# Mutating a nanobody against MazF

The target was the mRNA interferase MazF from Halobacteria: MQVRRGDIVIVDLSPTKGSEQQGTNRPCVVIQNDVGNRNSPTTIIAPFTKQYNPDNTYPFEVEVLASNTSLNQDSVADLSQIRVVDINKGVKTNIGSVPSARMAKIDTAIKTSLGL

The starting nanobody, numbered sequentially along the chain, was: QVQLQESGGGLVQAGGSLRLSCAASGRSISTYLLGWFRQAPGKEREFVATISASGSNAYYTDSVKGRFTISRDNAKNTVYLQMNSLKPDDTAVYYCAAFGINYYGSDVVVDEEYWGQGTQVTVSS

Here is the predicted structure of the unmutated complex.
Amino acid sequence: MQVRRGDIVIVDLSPTKGSEQQGTNRPCVVIQNDVGNRNSPTTIIAPFTKQYNPDNTYPFEVEVLASNTSLNQDSVADLSQIRVVDINKGVKTNIGSVPSARMAKIDTAIKTSLGL
Amino acid sequence: QVQLQESGGGLVQAGGSLRLSCAASGRSISTYLLGWFRQAPGKEREFVATISASGSNAYYTDSVKGRFTISRDNAKNTVYLQMNSLKPDDTAVYYCAAFGINYYGSDVVVDEEYWGQGTQVTVSS
Repeated sequence: MQVRRGDIVIVDLSPTKGSEQQGTNRPCVVIQNDVGNRNSPTTIIAPFTKQYNPDNTYPFEVEVLASNTSLNQDSVADLSQIRVVDINKGVKTNIGSVPSARMAKIDTAIKTSLGL
Repeated sequence: QVQLQESGGGLVQAGGSLRLSCAASGRSISTYLLGWFRQAPGKEREFVATISASGSNAYYTDSVKGRFTISRDNAKNTVYLQMNSLKPDDTAVYYCAAFGINYYGSDVVVDEEYWGQGTQVTVSS
């Protein structure tokens, strides 16, 4: 499977992967650069969460509108929850992409989350 | 439960067109993200197109942009794939899928996933 930076993907984030308990699949944005995405078995993602307060988001959160994506409701990409995942084993499928204007804000939020 | 049934596949010459249909039964798919996927012989299943529940956002894999159009008709509980300018590389079994994206507290979860049986598309040169 190929993934690109800005793709919205379904990822299995269950801590009990391989157990009898049902896993948790979540939509996530791919944030790893495309050189890495083409040349590594892994990528880096941040999950989406529900929009808590449209008037006050944390600096590591980036709003993504339902009107501009495949998501059902306005959501936030949570750059405090970045993770490395195996592309072939952890990424289930691509379902859309984040608009480029939002990806610019995601760049800033990543720097904030990492203290850069 | 949602059952998905694809139709409209067949044999077509390169440059031709086909329209795939996927009829859903069991419940309304109006709130689901819908998509088309394909699997060529000896390859993994790949994403082709998705369409949001509202129908306002469609996303395509690069190799089909400008040639394929996904659409949905919620009154008929059906999703479509209009395939134009077909190439031999488009030869595959085409599957439709429905994904339930649900919001629980702060979590966004994909906890419903349904697949059709597939329809064969063969593009001859």

All structures and binding effects described here were computational predictions, not experimental measurements.

1. L33->Y, in CDR1, made the nanobody far less likely to bind, by the model. L33 had rested against target S70 and I95. Tyrosine added contact with target L71 and N72 and hydrogen-bonded to that loop's backbone, but binder T50 lost its bond to the backbone of target I95. The larger ring may have disturbed the surrounding fit. The starting design remained the reference.

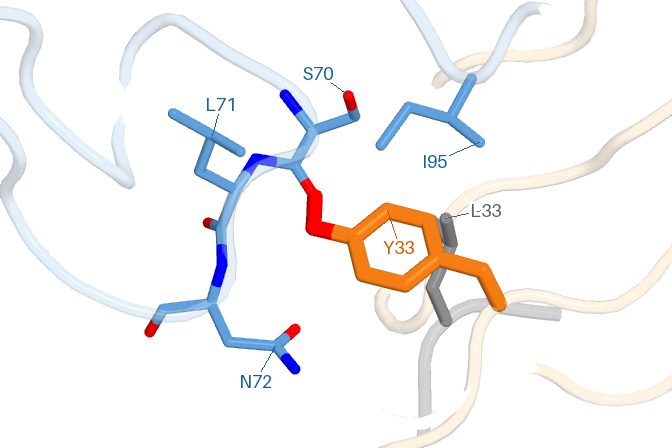
L33->Y beside target S70, L71, N72 and I95, with the old side chain gray, the new one orange and the target blue. In every panel, a dashed line is a polar contact in that particular model; the text counts only contacts that most of the models share.

2. For L33->I/D107->T/V108->E, the predicted effect was negative. In CDR3, D107 had formed a salt bridge with target R26, and V108 had lain against target P27, F48 and T49. Neither replacement held a steady contact, I33 kept only target I95, and the pose shifted. A charge probably suited the largely nonpolar site at 108 poorly, though the mutations were not tested separately.

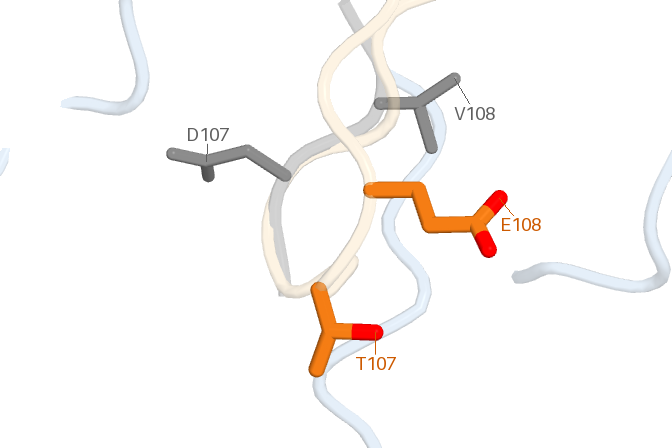
V108->E and D107->T, with the old binder overlaid on the new pose.

3. S106->N, in CDR3, left predicted binding essentially unchanged and was not kept. Asparagine preserved serine's backbone hydrogen bond with target K50 and added contacts with target T49 and Y52. A bond between backbones needs no particular side chain, which may explain the tolerance.

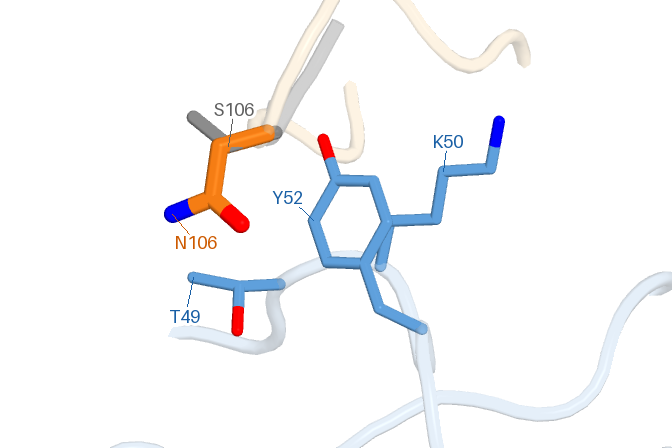
S106->N with target T49, K50 and Y52.

4. The predicted effect of Y103->Q was about neutral, so the reference stayed. This CDR3 tyrosine had packed against target K50 and Q73 and hydrogen-bonded to target S75 and the Q73 backbone. Glutamine retained the packing and a bond to Q73, suggesting that the bond to S75 was dispensable.

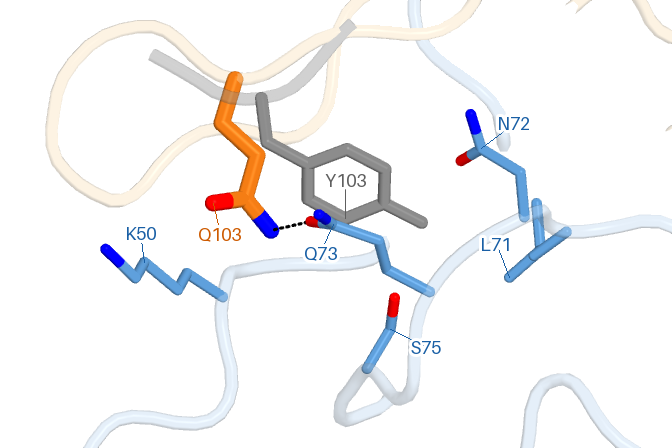
Y103->Q near target K50, Q73 and S75.

5. With Y103->F, the nanobody was more likely to bind, by the model. Removing the hydroxyl removed the hydrogen bonds, but the ring stayed against target K50 and Q73, and binder T31 and I101 gained contacts with target N72 and L71, respectively. The site seemed to favor nonpolar packing, perhaps because a polar group must shed water to enter it. This variant became the reference.

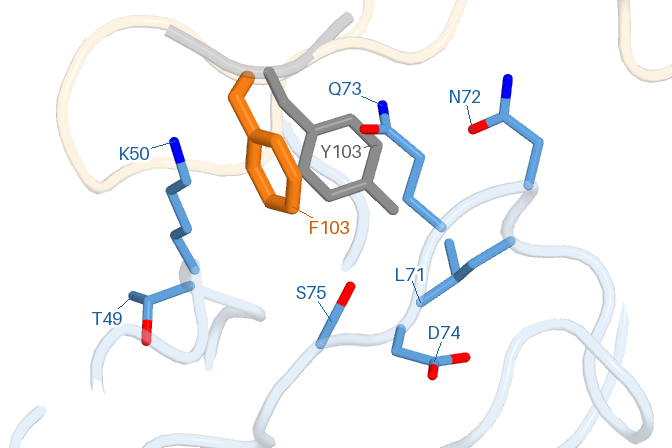
Y103->F near target T49, K50, Q73 and S75.

6. N57->D/Y59->I/G105->E had a negative predicted effect. In CDR2, N57 had hydrogen-bonded to the backbone of target A66, S67 and T69, whereas aspartate, which lacks the amide donor, only touched S67. I59 kept target G96 but lost S97. In CDR3, E105 merely grazed the target, as glycine had. The thinner CDR2 contact was a plausible cause, though not an isolated one.

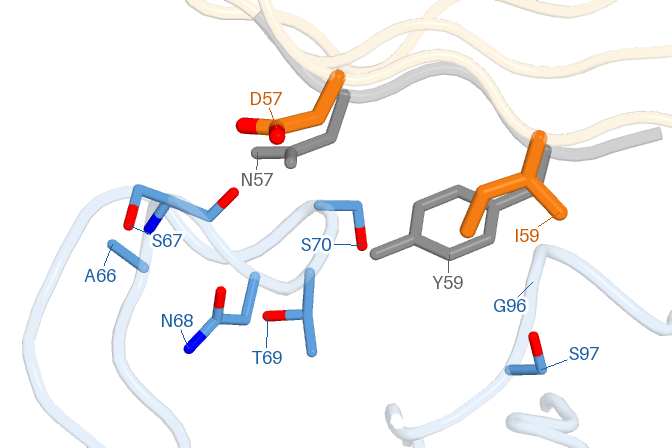
Y59->I and N57->D along target A66 to S70, G96 and S97.

7. By the model, Y59->F/G105->T/E113->V was less likely to bind. F59 added target T69 and S70 to the tyrosine's contacts, T105 hardly reached the target, and V113 lost the glutamate's faint contact with target N25. Elsewhere, binder V108 lost its backbone bond with target F48, and binder T31 its bond with target N72. These indirect losses may have outweighed the added packing.

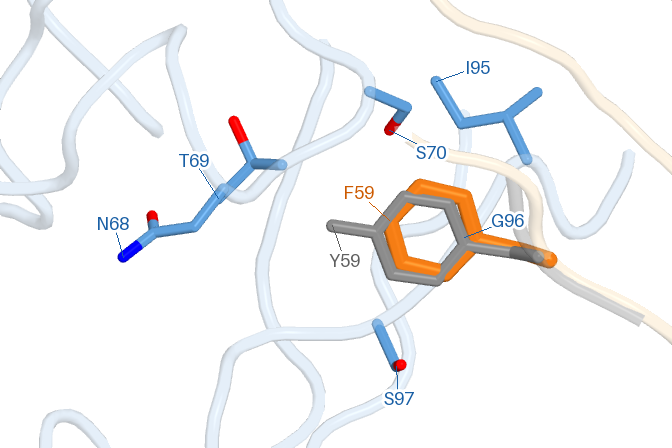
Y59->F with target T69, S70, G96 and S97.

8. The predicted effect of T31->N/I101->F/V108->L was positive. Where I101 had packed only against target L71, phenylalanine spread across target P27, L71, N72 and I95. L108 kept valine's backbone bonds to target R26 and F48 and exchanged target T49 for L71, while N31 bonded to target N72 as threonine had. The larger hydrophobic side chains probably filled the surface around P27 and L71 better, although no mutation could be credited alone. All three entered the reference.

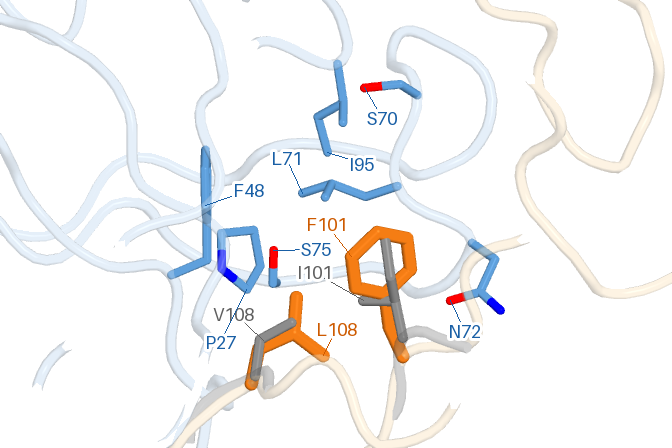
V108->L and I101->F against target P27, F48, L71, N72 and I95.

9. G105->S made binding far less likely, by the model. Glycine had only brushed target K50 and Y52. Serine gained a backbone bond to K50, and its neighbors made new bonds too, but binder F101 lost target I95 and its bond to target Q73. Glycine permits backbone angles that other residues resist, so replacing it may have reshaped CDR3.

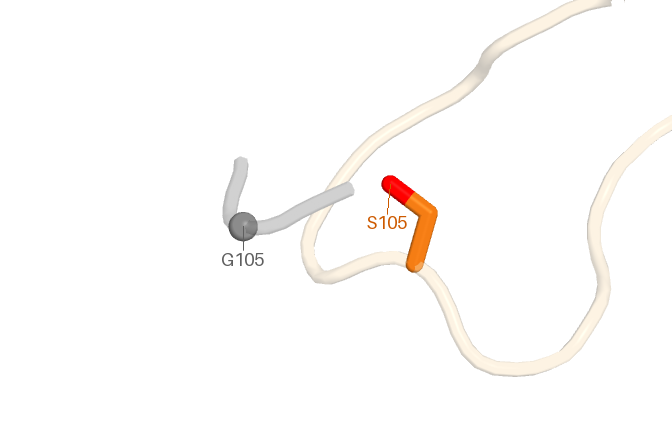
G105->S, with the old binder overlaid on the new pose.

10. V109->T, in CDR3, made no appreciable predicted difference and was not carried forward. Threonine, similar to valine in shape, still lay against target R26 and also touched target G23. This position apparently tolerated a hydroxyl.

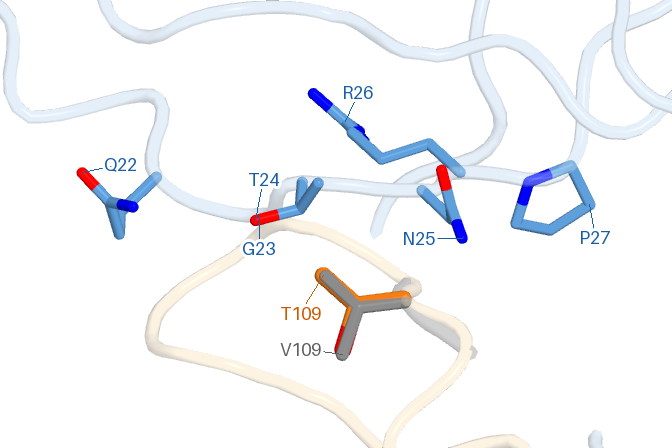
V109->T beside target G23 and R26.

11. For N102->L/F103->H/L108->G, the predicted effect was strongly negative. Glycine lost all of L108's contacts, including those with target P27, F48 and L71, and histidine kept just a trace of F103's contact with target K50. L102 gained a backbone bond to K50, but the pose shifted and binder S106 lost its own. Removing hydrophobic anchors together probably unseated the loop.

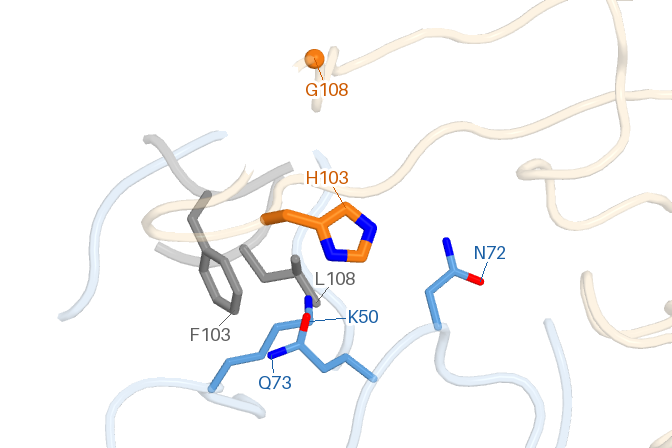
L108->G and F103->H near target K50, N72 and Q73, with the old binder overlaid on the new pose.

12. The G100->L variant was more likely to bind, by the model, and became the reference. Glycine had made no steady contact, and leucine only skimmed target N72, so direct packing did not explain the gain. Binder F101 gained a backbone bond to N72 as binder N31 lost one, and binder N102 and L108 engaged target Q73. Leucine may have steadied CDR3 in a favorable shape.

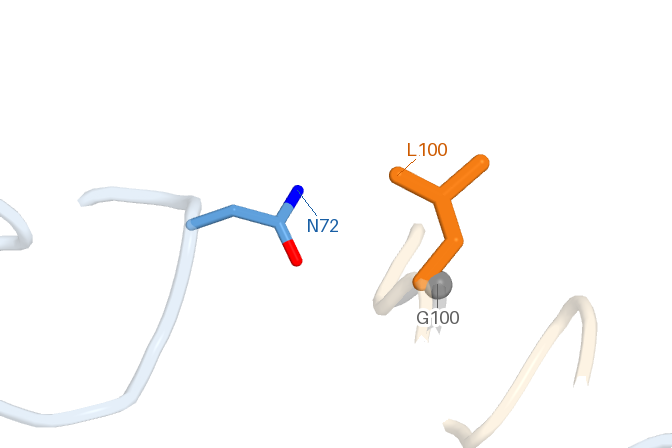
G100->L next to target N72.

13. F101->L/Y104->L/S106->G gave a negative predicted effect. L101 still touched target L71 but no longer packed against target P27, N72 or I95. Position 104 had no steady contact before or after, and G106 kept the backbone bond with target K50. Losing the broad ring was the most visible explanation, though a more flexible loop could also have contributed.

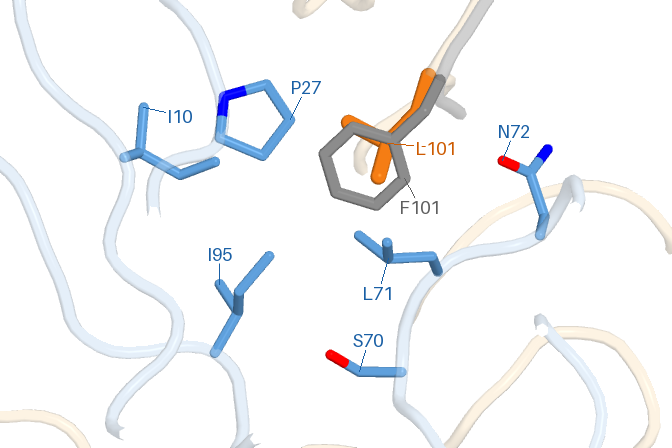
F101->L among target P27, L71, N72 and I95.

14. With L100->V/F103->S/L108->K, the nanobody was far less likely to bind, by the model. V100 skimmed target N72 as leucine had, but S103 abandoned the ring's site at target T49, K50, Q73 and S75, and K108 held no steady contact. The pose shifted, as it had with glutamate or glycine at 108. This pattern suggested a need for a hydrophobic side chain there, although each case included other mutations.

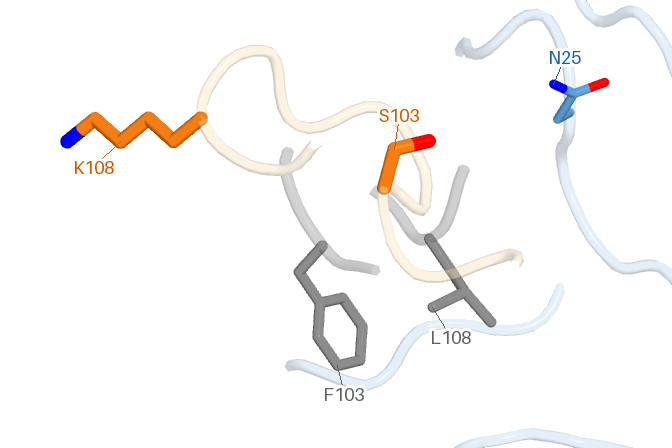
L108->K and F103->S with target N25, the old binder overlaid on the new pose.

15. The predicted effect of N57->I was roughly neutral, and the reference was retained. Isoleucine gave up asparagine's bond to the backbone of target S67 but packed against target N68 and T69. Packing seemed able to substitute for hydrogen bonding here.

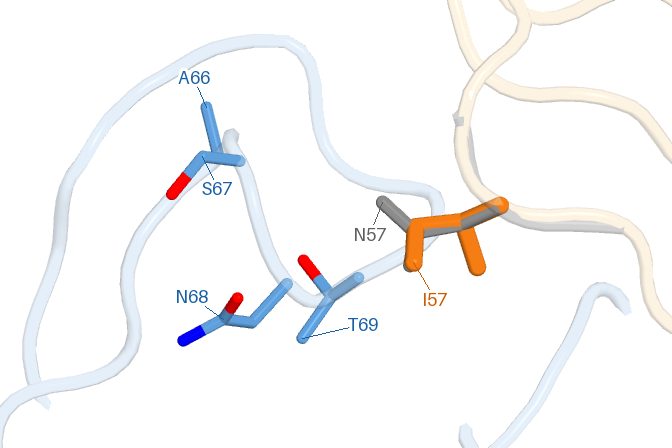
N57->I beside target S67, N68 and T69.

16. Y59->H/Y104->H/L108->F was less likely to bind, by the model. F108 preserved leucine's contacts and added target S75, while H104 only brushed target Q22. Y59 had bonded to the backbone of target N68 and covered target T69, S70, G96 and S97, but histidine engaged only G96. That loss offered the likeliest explanation, leaving the merit of F108 unresolved.

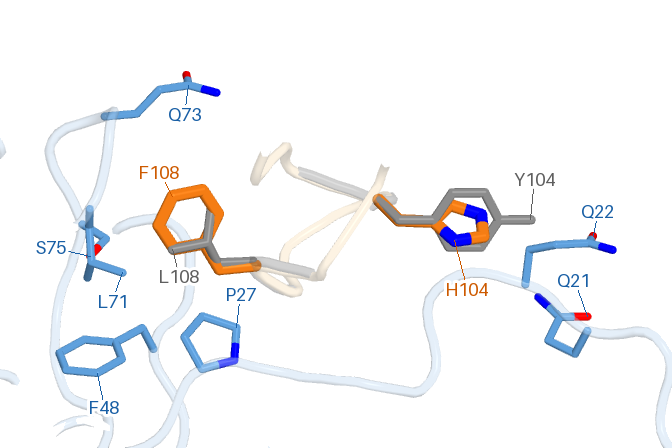
L108->F and Y104->H with target Q22, P27, F48, L71, Q73 and S75.

The best design was variant 12, which carried T31->N/G100->L/I101->F/Y103->F/V108->L. By the model, it was far more likely to bind than the starting nanobody, and its interface was predicted with confidence.

Its sequence was: QVQLQESGGGLVQAGGSLRLSCAASGRSISNYLLGWFRQAPGKEREFVATISASGSNAYYTDSVKGRFTISRDNAKNTVYLQMNSLKPDDTAVYYCAAFLFNFYGSDLVVDEEYWGQGTQVTVSS

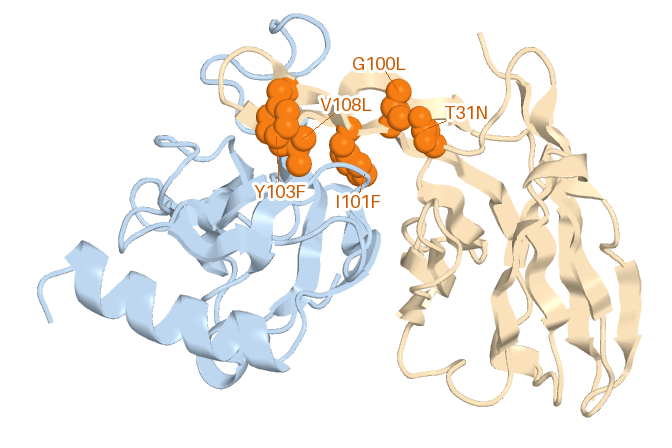
The final complex, with the target pale blue, the binder pale orange and the side chains that differ from the start as orange spheres.

The predictions favored a hydrophobic CDR3 on this target: a broad ring at binder 101 over target P27, L71 and I95, phenylalanine at 103 against target K50 and Q73, and a nonpolar residue such as leucine at 108 on target P27, F48 and L71. Backbone bonds from binder 106, 108 and 110 to target K50, F48 and N25 accompanied this packing, as did the salt bridge from binder D107 to target R26. Leucine at 100 and glycine at 105 seemed to matter through loop shape.

Outside CDR3, the predictions favored keeping binder L33 against target S70 and I95, and binder Y59 across target T69, S70, G96 and S97. Binder positions 57, 106 and 109 tolerated the single mutations tried. They disfavored tyrosine at 33, serine at 105 and, on the evidence of combined mutations, a charge or glycine at 108 and smaller side chains at 59 or 101. Extra hydrogen bonds alone were a poor guide, since both single mutations with strongly negative predicted effects had added some.